# Nanobody substitutions against a bacterial nucleoside 2-deoxyribosyltransferase

Target enzyme: MAKNKVIYLSGPIMDEHLGEARAWREKAKELLRGEFKLLDPMRRKFEDHQVDSSNEIVEFDLQDIRDADIILVNYNKPSIGTSMEVFYAAHNLGKFVVAFSPFEFKDCSPWMVRYCTKILPSLESSCSYIINHFSSDIDRYE

Starting nanobody: QVQLVESGGGLVQVGGSLRLSCVVSGSVFRLNLMGWYRQAPGKRREMVADILFTGITSYAGSVKGRFTISRDNAKKTSYLQMNNVKPEDTGVYYCRLLTKGDYWGQGTQVTVSS

The site combined helical residues of the target (Leu93, Arg114, His133, Phe134), a strand carrying Phe96, and loops containing Lys5, Asp69, Gly94 and Thr117. The nanobody met it with its CDR loops and part of its framework. Numbering is sequential along each chain, with no antibody scheme applied.

Nothing was measured in a lab: all structures and outcomes came from computation. Each mutant was built on, and compared with, the best design up to that point, called the reference.

## CDR3 and the neighbouring loops

With K100M introduced, the predicted affinity for the target fell sharply. The binder's Lys100 had hydrogen-bonded to the backbone of target Val113 and Cys116 and packed against Thr117. The mutant could not be placed reliably. Methionine has similar reach but no amino group to offer backbone carbonyls, which probably explains the loss.

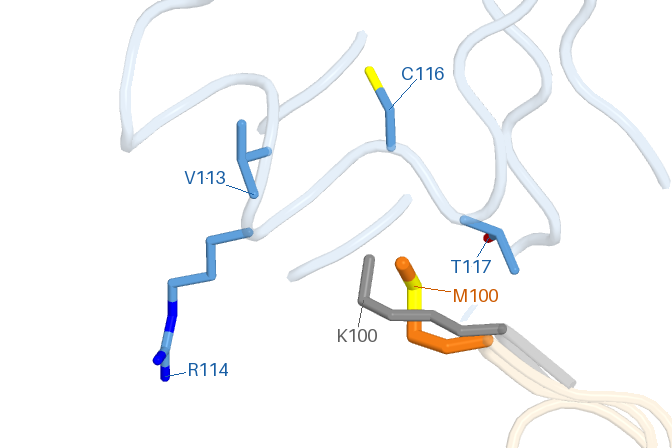
K100M overlaid on the reference pose near target Val113, Arg114, Cys116 and Thr117, with the old side chain gray, the new one orange and target residues blue. In every panel, a dashed line is a polar contact in that particular model; the text counts only contacts that most of the models share.

R30K/F53S/R96K was expected to weaken the complex severely. In the binder, Arg30 had grazed target Ala90, His91 and Gly94, Phe53 had rested on Gly94, and Arg96 had hydrogen-bonded to the His133 backbone. No dependable pose emerged. Both lysines preserved the charge, so losing the aromatic ring or arginine's particular geometry may have been responsible.

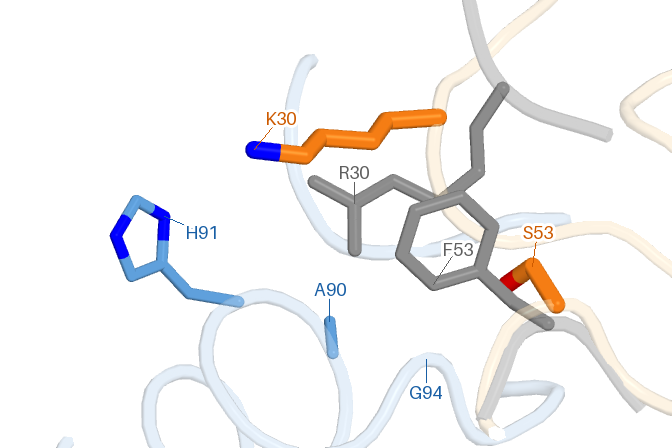
R30K and F53S overlaid on the reference pose, with target Ala90, His91 and Gly94.

Variant T54L roughly matched the reference in computed affinity. The binder's Thr54 had packed against target Leu93, and leucine reached Gly94 as well. Elsewhere, binder Phe29 and Leu31 gained packing, but Arg30 approached the like-charged target Arg114 and Lys100 lost its bond to Val113. These effects may have cancelled, and the reference stayed.

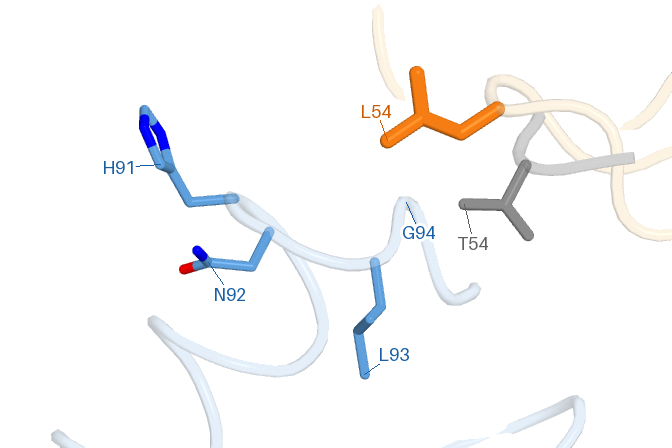
T54L beside target His91, Asn92, Leu93 and Gly94.

The predicted outcome of R96T/T99L was a large loss of binding, with no trustworthy pose. Threonine is probably too short to reproduce binder Arg96's bond to the target His133 backbone. The binder's Thr99 had only brushed target Phe96, Thr117 and Tyr129, but a bulkier residue there could also have disturbed CDR3.

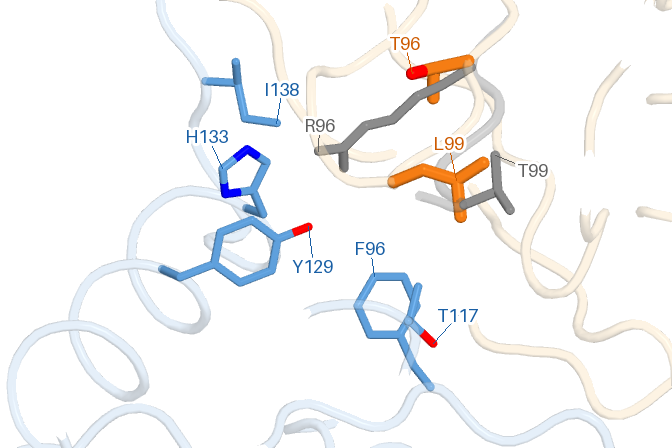
R96T and T99L overlaid on the reference pose, with target Phe96, Thr117, Tyr129, His133 and Ile138.

The computed verdict on N32S/S58N/R96Y was greatly reduced binding. The binder's Asn32 had packed against target Phe96, Ser58 had lain at the edge of Lys5, and Arg96 had bonded to His133. A smaller residue at 32 and a rigid ring at 96 were both plausible liabilities, but without a credible pose neither could be singled out.

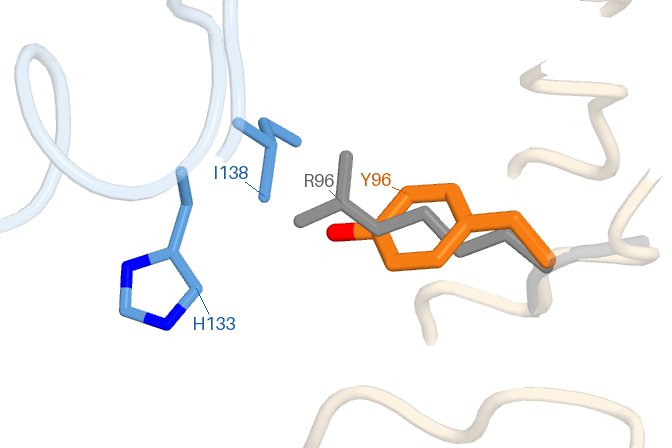
R96Y overlaid on the reference pose, with target His133 and Ile138.

## Around the target's Lys5 and Phe96

D50G/Y59T was likely a major setback, according to the prediction. The binder's Asp50 had formed a salt bridge with target Lys5, while Tyr59 had only skimmed Met1, Ala2 and Lys3. The mutant's placement was uncertain. Glycine removes the charge and loosens the backbone, making it the more natural suspect, although it was not tested alone.

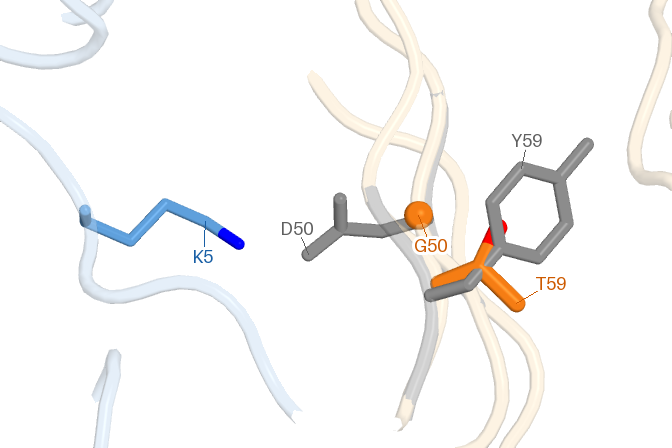
D50G and Y59T overlaid on the reference pose, with target Lys5.

With L98W/T99I introduced, modelled affinity dropped steeply. The binder's Leu98 had nestled among target Phe96, His133 and Phe134, with Thr99 making only marginal contact. No reliable complex was found. Tryptophan may have been too large for that aromatic patch, though isoleucine at 99 could have contributed.

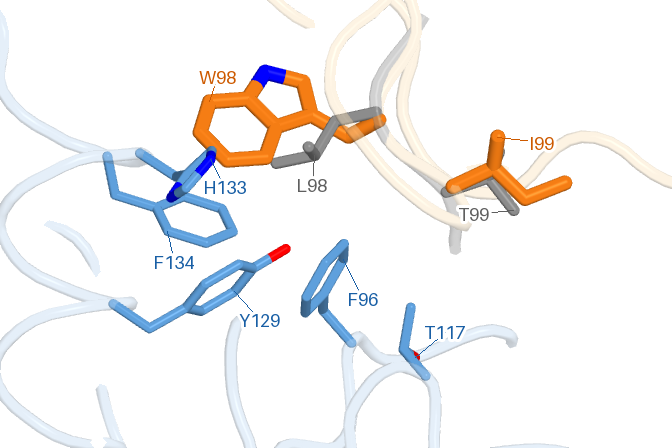
L98W and T99I overlaid on the reference pose, with target Phe96, Thr117, Tyr129, His133 and Phe134.

F29Q/S58T was expected to leave the complex about as strong as before. The binder's Phe29 had packed against target Arg114, whereas glutamine hydrogen-bonded to its backbone. Thr58 packed against target Lys3, where serine had barely reached Lys5. Trading packing for a polar contact at 29 seemed tolerable, but the pair was not kept.

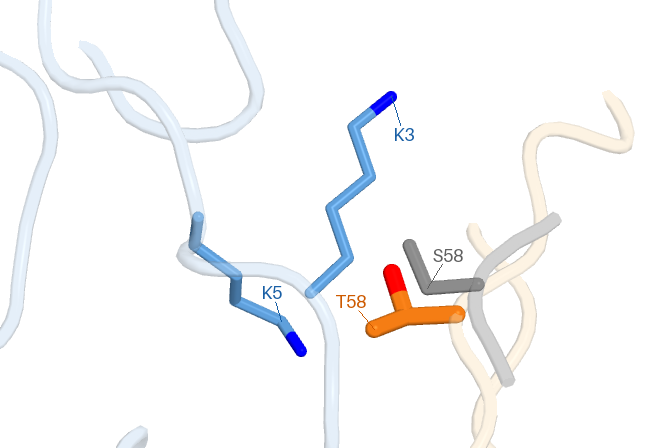
S58T beside target Lys3 and Lys5.

Variant T54V/R96H fell far below the reference in predicted affinity and had no convincing pose. Valine is close in shape to the binder's Thr54, which had touched target Leu93, and leucine had been tolerated there. Suspicion therefore fell on replacing Arg96 with the shorter, mostly neutral histidine.

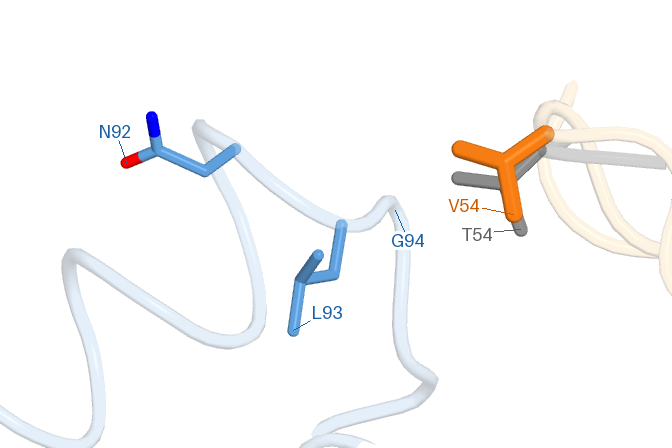
T54V overlaid on the reference pose, with target Asn92, Leu93 and Gly94.

The modelled outcome of Y59W was a gain in binding, and it became the reference. The binder's Tyr59 had skimmed the target's N-terminus, and tryptophan only grazed Ala2, so direct contact did not explain the gain. The pose shifted: binder Asn32 picked up target Thr117 and Leu52 picked up Lys5, while Arg96 lost its bond to the His133 backbone and Leu98 lost Phe134. The effect was probably indirect, and it suggested that this Arg96 bond was not the whole story at 96.

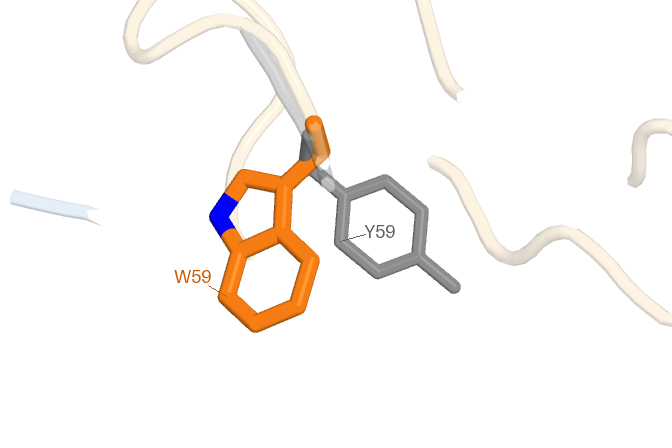
Y59W, with the previous binder overlaid on the new pose and no target residue near enough to draw.

## Where CDR1 and CDR2 meet the target

The predicted verdict on F29Y/L33F was reduced binding. The binder's Phe29 had packed against target Arg114 and Tyr115; tyrosine gave up Tyr115 but added a bond to the Arg114 backbone. Phe33 packed against target Lys5 and Phe134, where leucine had made only glancing contacts. The pose moved, and binder Leu52 reached Asp69 while Asn32 lost Thr117. These mixed changes did not clearly explain the decline.

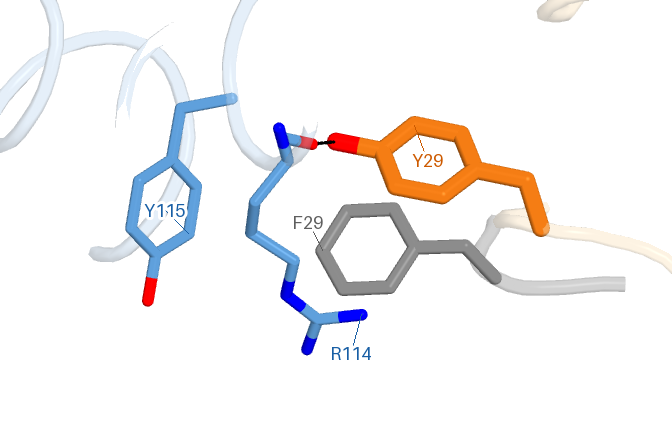
F29Y beside target Arg114 and Tyr115.

N32L/L33F/L52F was likely a large improvement in predicted binding, and it became the reference. The binder's Leu32 kept asparagine's contacts with target Phe96 and Thr117 and added Gly94. Phe33 now packed against Lys5, Phe96 and Phe134. Phe52 kept leucine's contacts with Lys5 and Phe134 and extended to Asp69 and Ile70.

The pose shifted again, bringing binder Tyr37 against target Ile138 and Met47 against Ser136, although Ser58 lost a hydrogen bond to Lys5. Together, the new side chains seemed to cover the target's aromatic patch and the nonpolar stem of Lys5 more fully. L33F had also been in the preceding mutant, so the credit belonged to the combination.

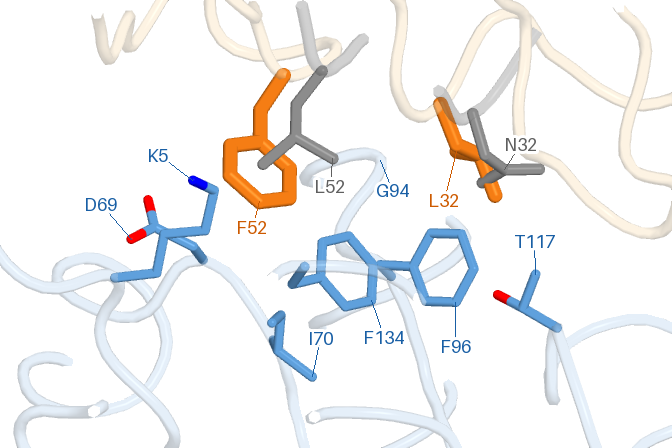
N32L and L52F with target Lys5, Asp69, Ile70, Gly94, Phe96, Thr117 and Phe134.

With L32M/S58W/R96H introduced, computed affinity plunged and no reliable pose remained. The binder's Leu32 had covered target Gly94, Phe96 and Thr117, Ser58 had sat near Lys5, and Arg96 had bonded to both the backbone and the side chain of His133. Methionine's flexibility, tryptophan's bulk or the loss of arginine could each have mattered.

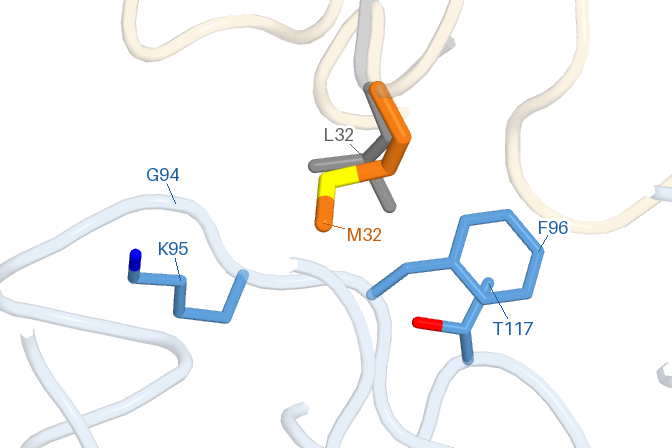
L32M overlaid on the reference pose, with target Gly94, Lys95, Phe96 and Thr117.

## The aromatic patch and its polar rim

L98T was expected to weaken the complex drastically. The binder's Leu98 had packed against target Phe96, His133 and Phe134, and the mutant could not be positioned with confidence. Threonine is shorter and more polar, so it probably left that patch poorly covered. Together with the earlier tryptophan mutant, this suggested a need for a medium-sized hydrophobe.

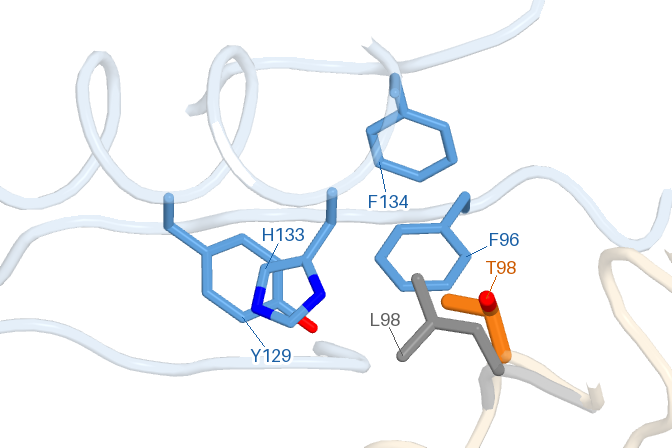
L98T overlaid on the reference pose, with target Phe96, Tyr129, His133 and Phe134.

Variant S58R/T99I had much lower predicted affinity than the reference, and no dependable pose. Both original binder residues had touched the target only lightly. Arginine at 58 would have brought positive charge close to target Lys3 and Lys5, so repulsion was plausible. However, every mutant with a larger hydrophobe at 99 had also fared badly.

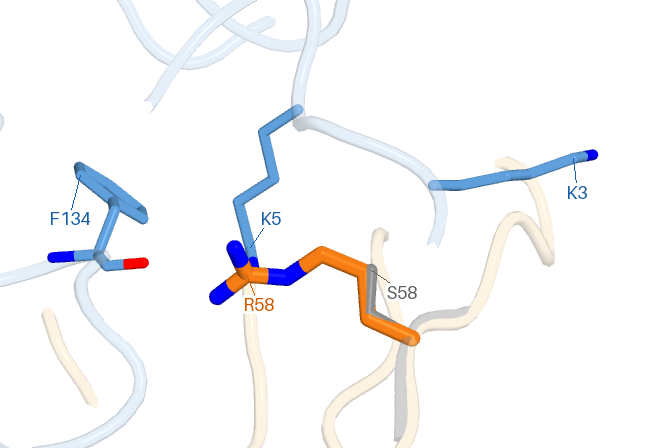
S58R overlaid on the reference pose, with target Lys3, Lys5 and Phe134.

The computed outcome of F29Y/I56S was a gain in binding, and the pair was carried forward. The binder's Tyr29 replaced packing against target Arg114 with a bond to its backbone. Ser56 hydrogen-bonded to target Asp69, which isoleucine had barely reached. Binder Ser58 regained its bond to Lys5, while Lys100 lost the one to Cys116. Hydroxyls seemed to suit this polar rim, but F29Y had also appeared in a weaker mutant and could not be credited alone.

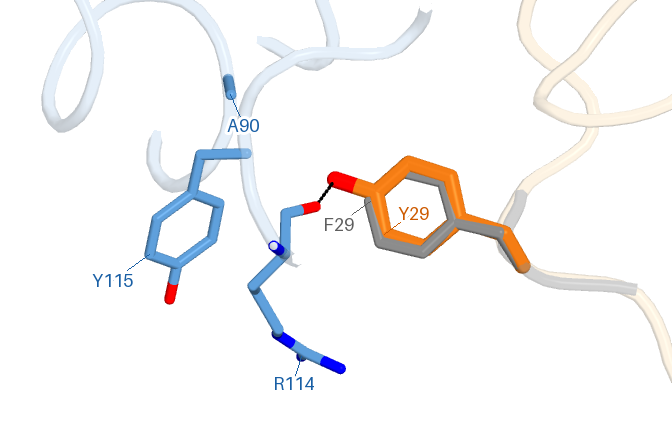
F29Y beside target Ala90, Arg114 and Tyr115.

The modelled verdict on F33Y was heavily reduced binding. The binder's Phe33 had packed against target Lys5, Phe96 and Phe134. With tyrosine, the nanobody adopted a different pose, placing this residue against Glu124, Ser125 and Ser128. The original niche presumably had no room or suitable partner for the hydroxyl.

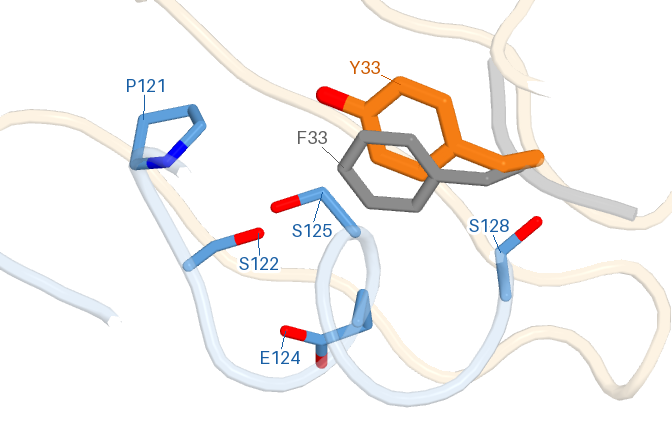
F33Y, with the previous binder overlaid on the new pose, beside target Pro121, Ser122, Glu124, Ser125 and Ser128.

Y29E/L32N/F53N was likely a setback for predicted affinity. The binder's Glu29 traded tyrosine's backbone bond for a salt bridge with target Arg114. Asn32 kept Phe96 but lost leucine's contacts with Gly94 and Thr117, and Asn53 only grazed Gly94, which phenylalanine had covered. Binder Arg30 also lost its bond to the His91 backbone and neared Arg114. The salt bridge apparently could not offset these losses.

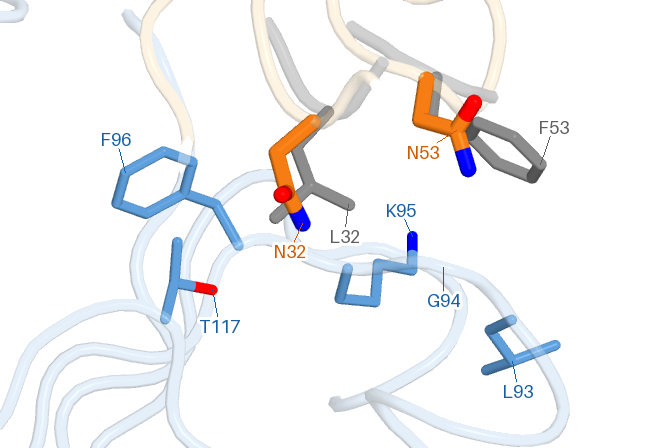
L32N and F53N with target Leu93, Gly94, Lys95, Phe96 and Thr117.

## What this target wants

The best design carried F29Y/N32L/L33F/L52F/I56S/Y59W. It had a confidently modelled interface and was predicted to bind far better than the starting nanobody.

Final nanobody: QVQLVESGGGLVQVGGSLRLSCVVSGSVYRLLFMGWYRQAPGKRREMVADIFFTGSTSWAGSVKGRFTISRDNAKKTSYLQMNNVKPEDTGVYYCRLLTKGDYWGQGTQVTVSS

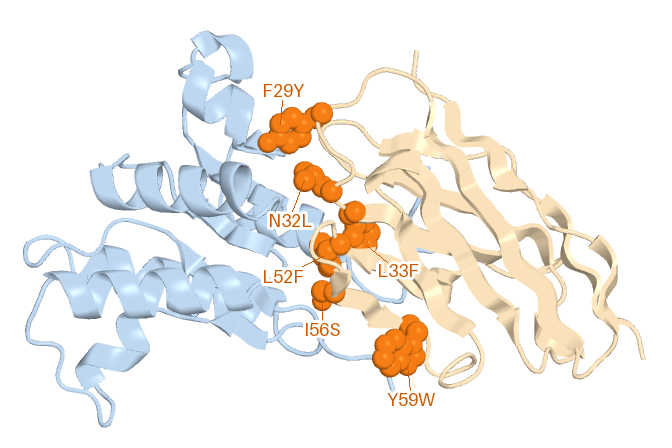
The whole final complex, with the target pale blue, the binder pale orange and side chains that differ from the start as orange spheres.

The predictions favored a closely fitted hydrophobic centre. Binder Leu32, Phe33, Phe52 and Leu98 together covered target Phe96, Phe134 and the stem of Lys5, with Phe53 lying over Gly94. Trp59 helped for reasons its own contacts did not reveal.

Around that centre, they favored polar partners. Binder Lys100 bonded to the target backbone at Val113 and Arg114, Tyr29 to that of Arg114, and Arg30 to that of Ala90 and His91. Asp50 and Ser58 met target Lys5, Ser56 met Asp69, Arg96 met His133, and framework Arg44 paired with Asp139. Binder positions 29 and 54 appeared comparatively forgiving.

The clearest things to avoid, each tested alone, were methionine at binder position 100, threonine at 98 and tyrosine at 33. The predictions also disfavored replacing Arg96 or Asp50, and putting residues larger than threonine at 58 or 99, although that evidence came only from combined substitutions.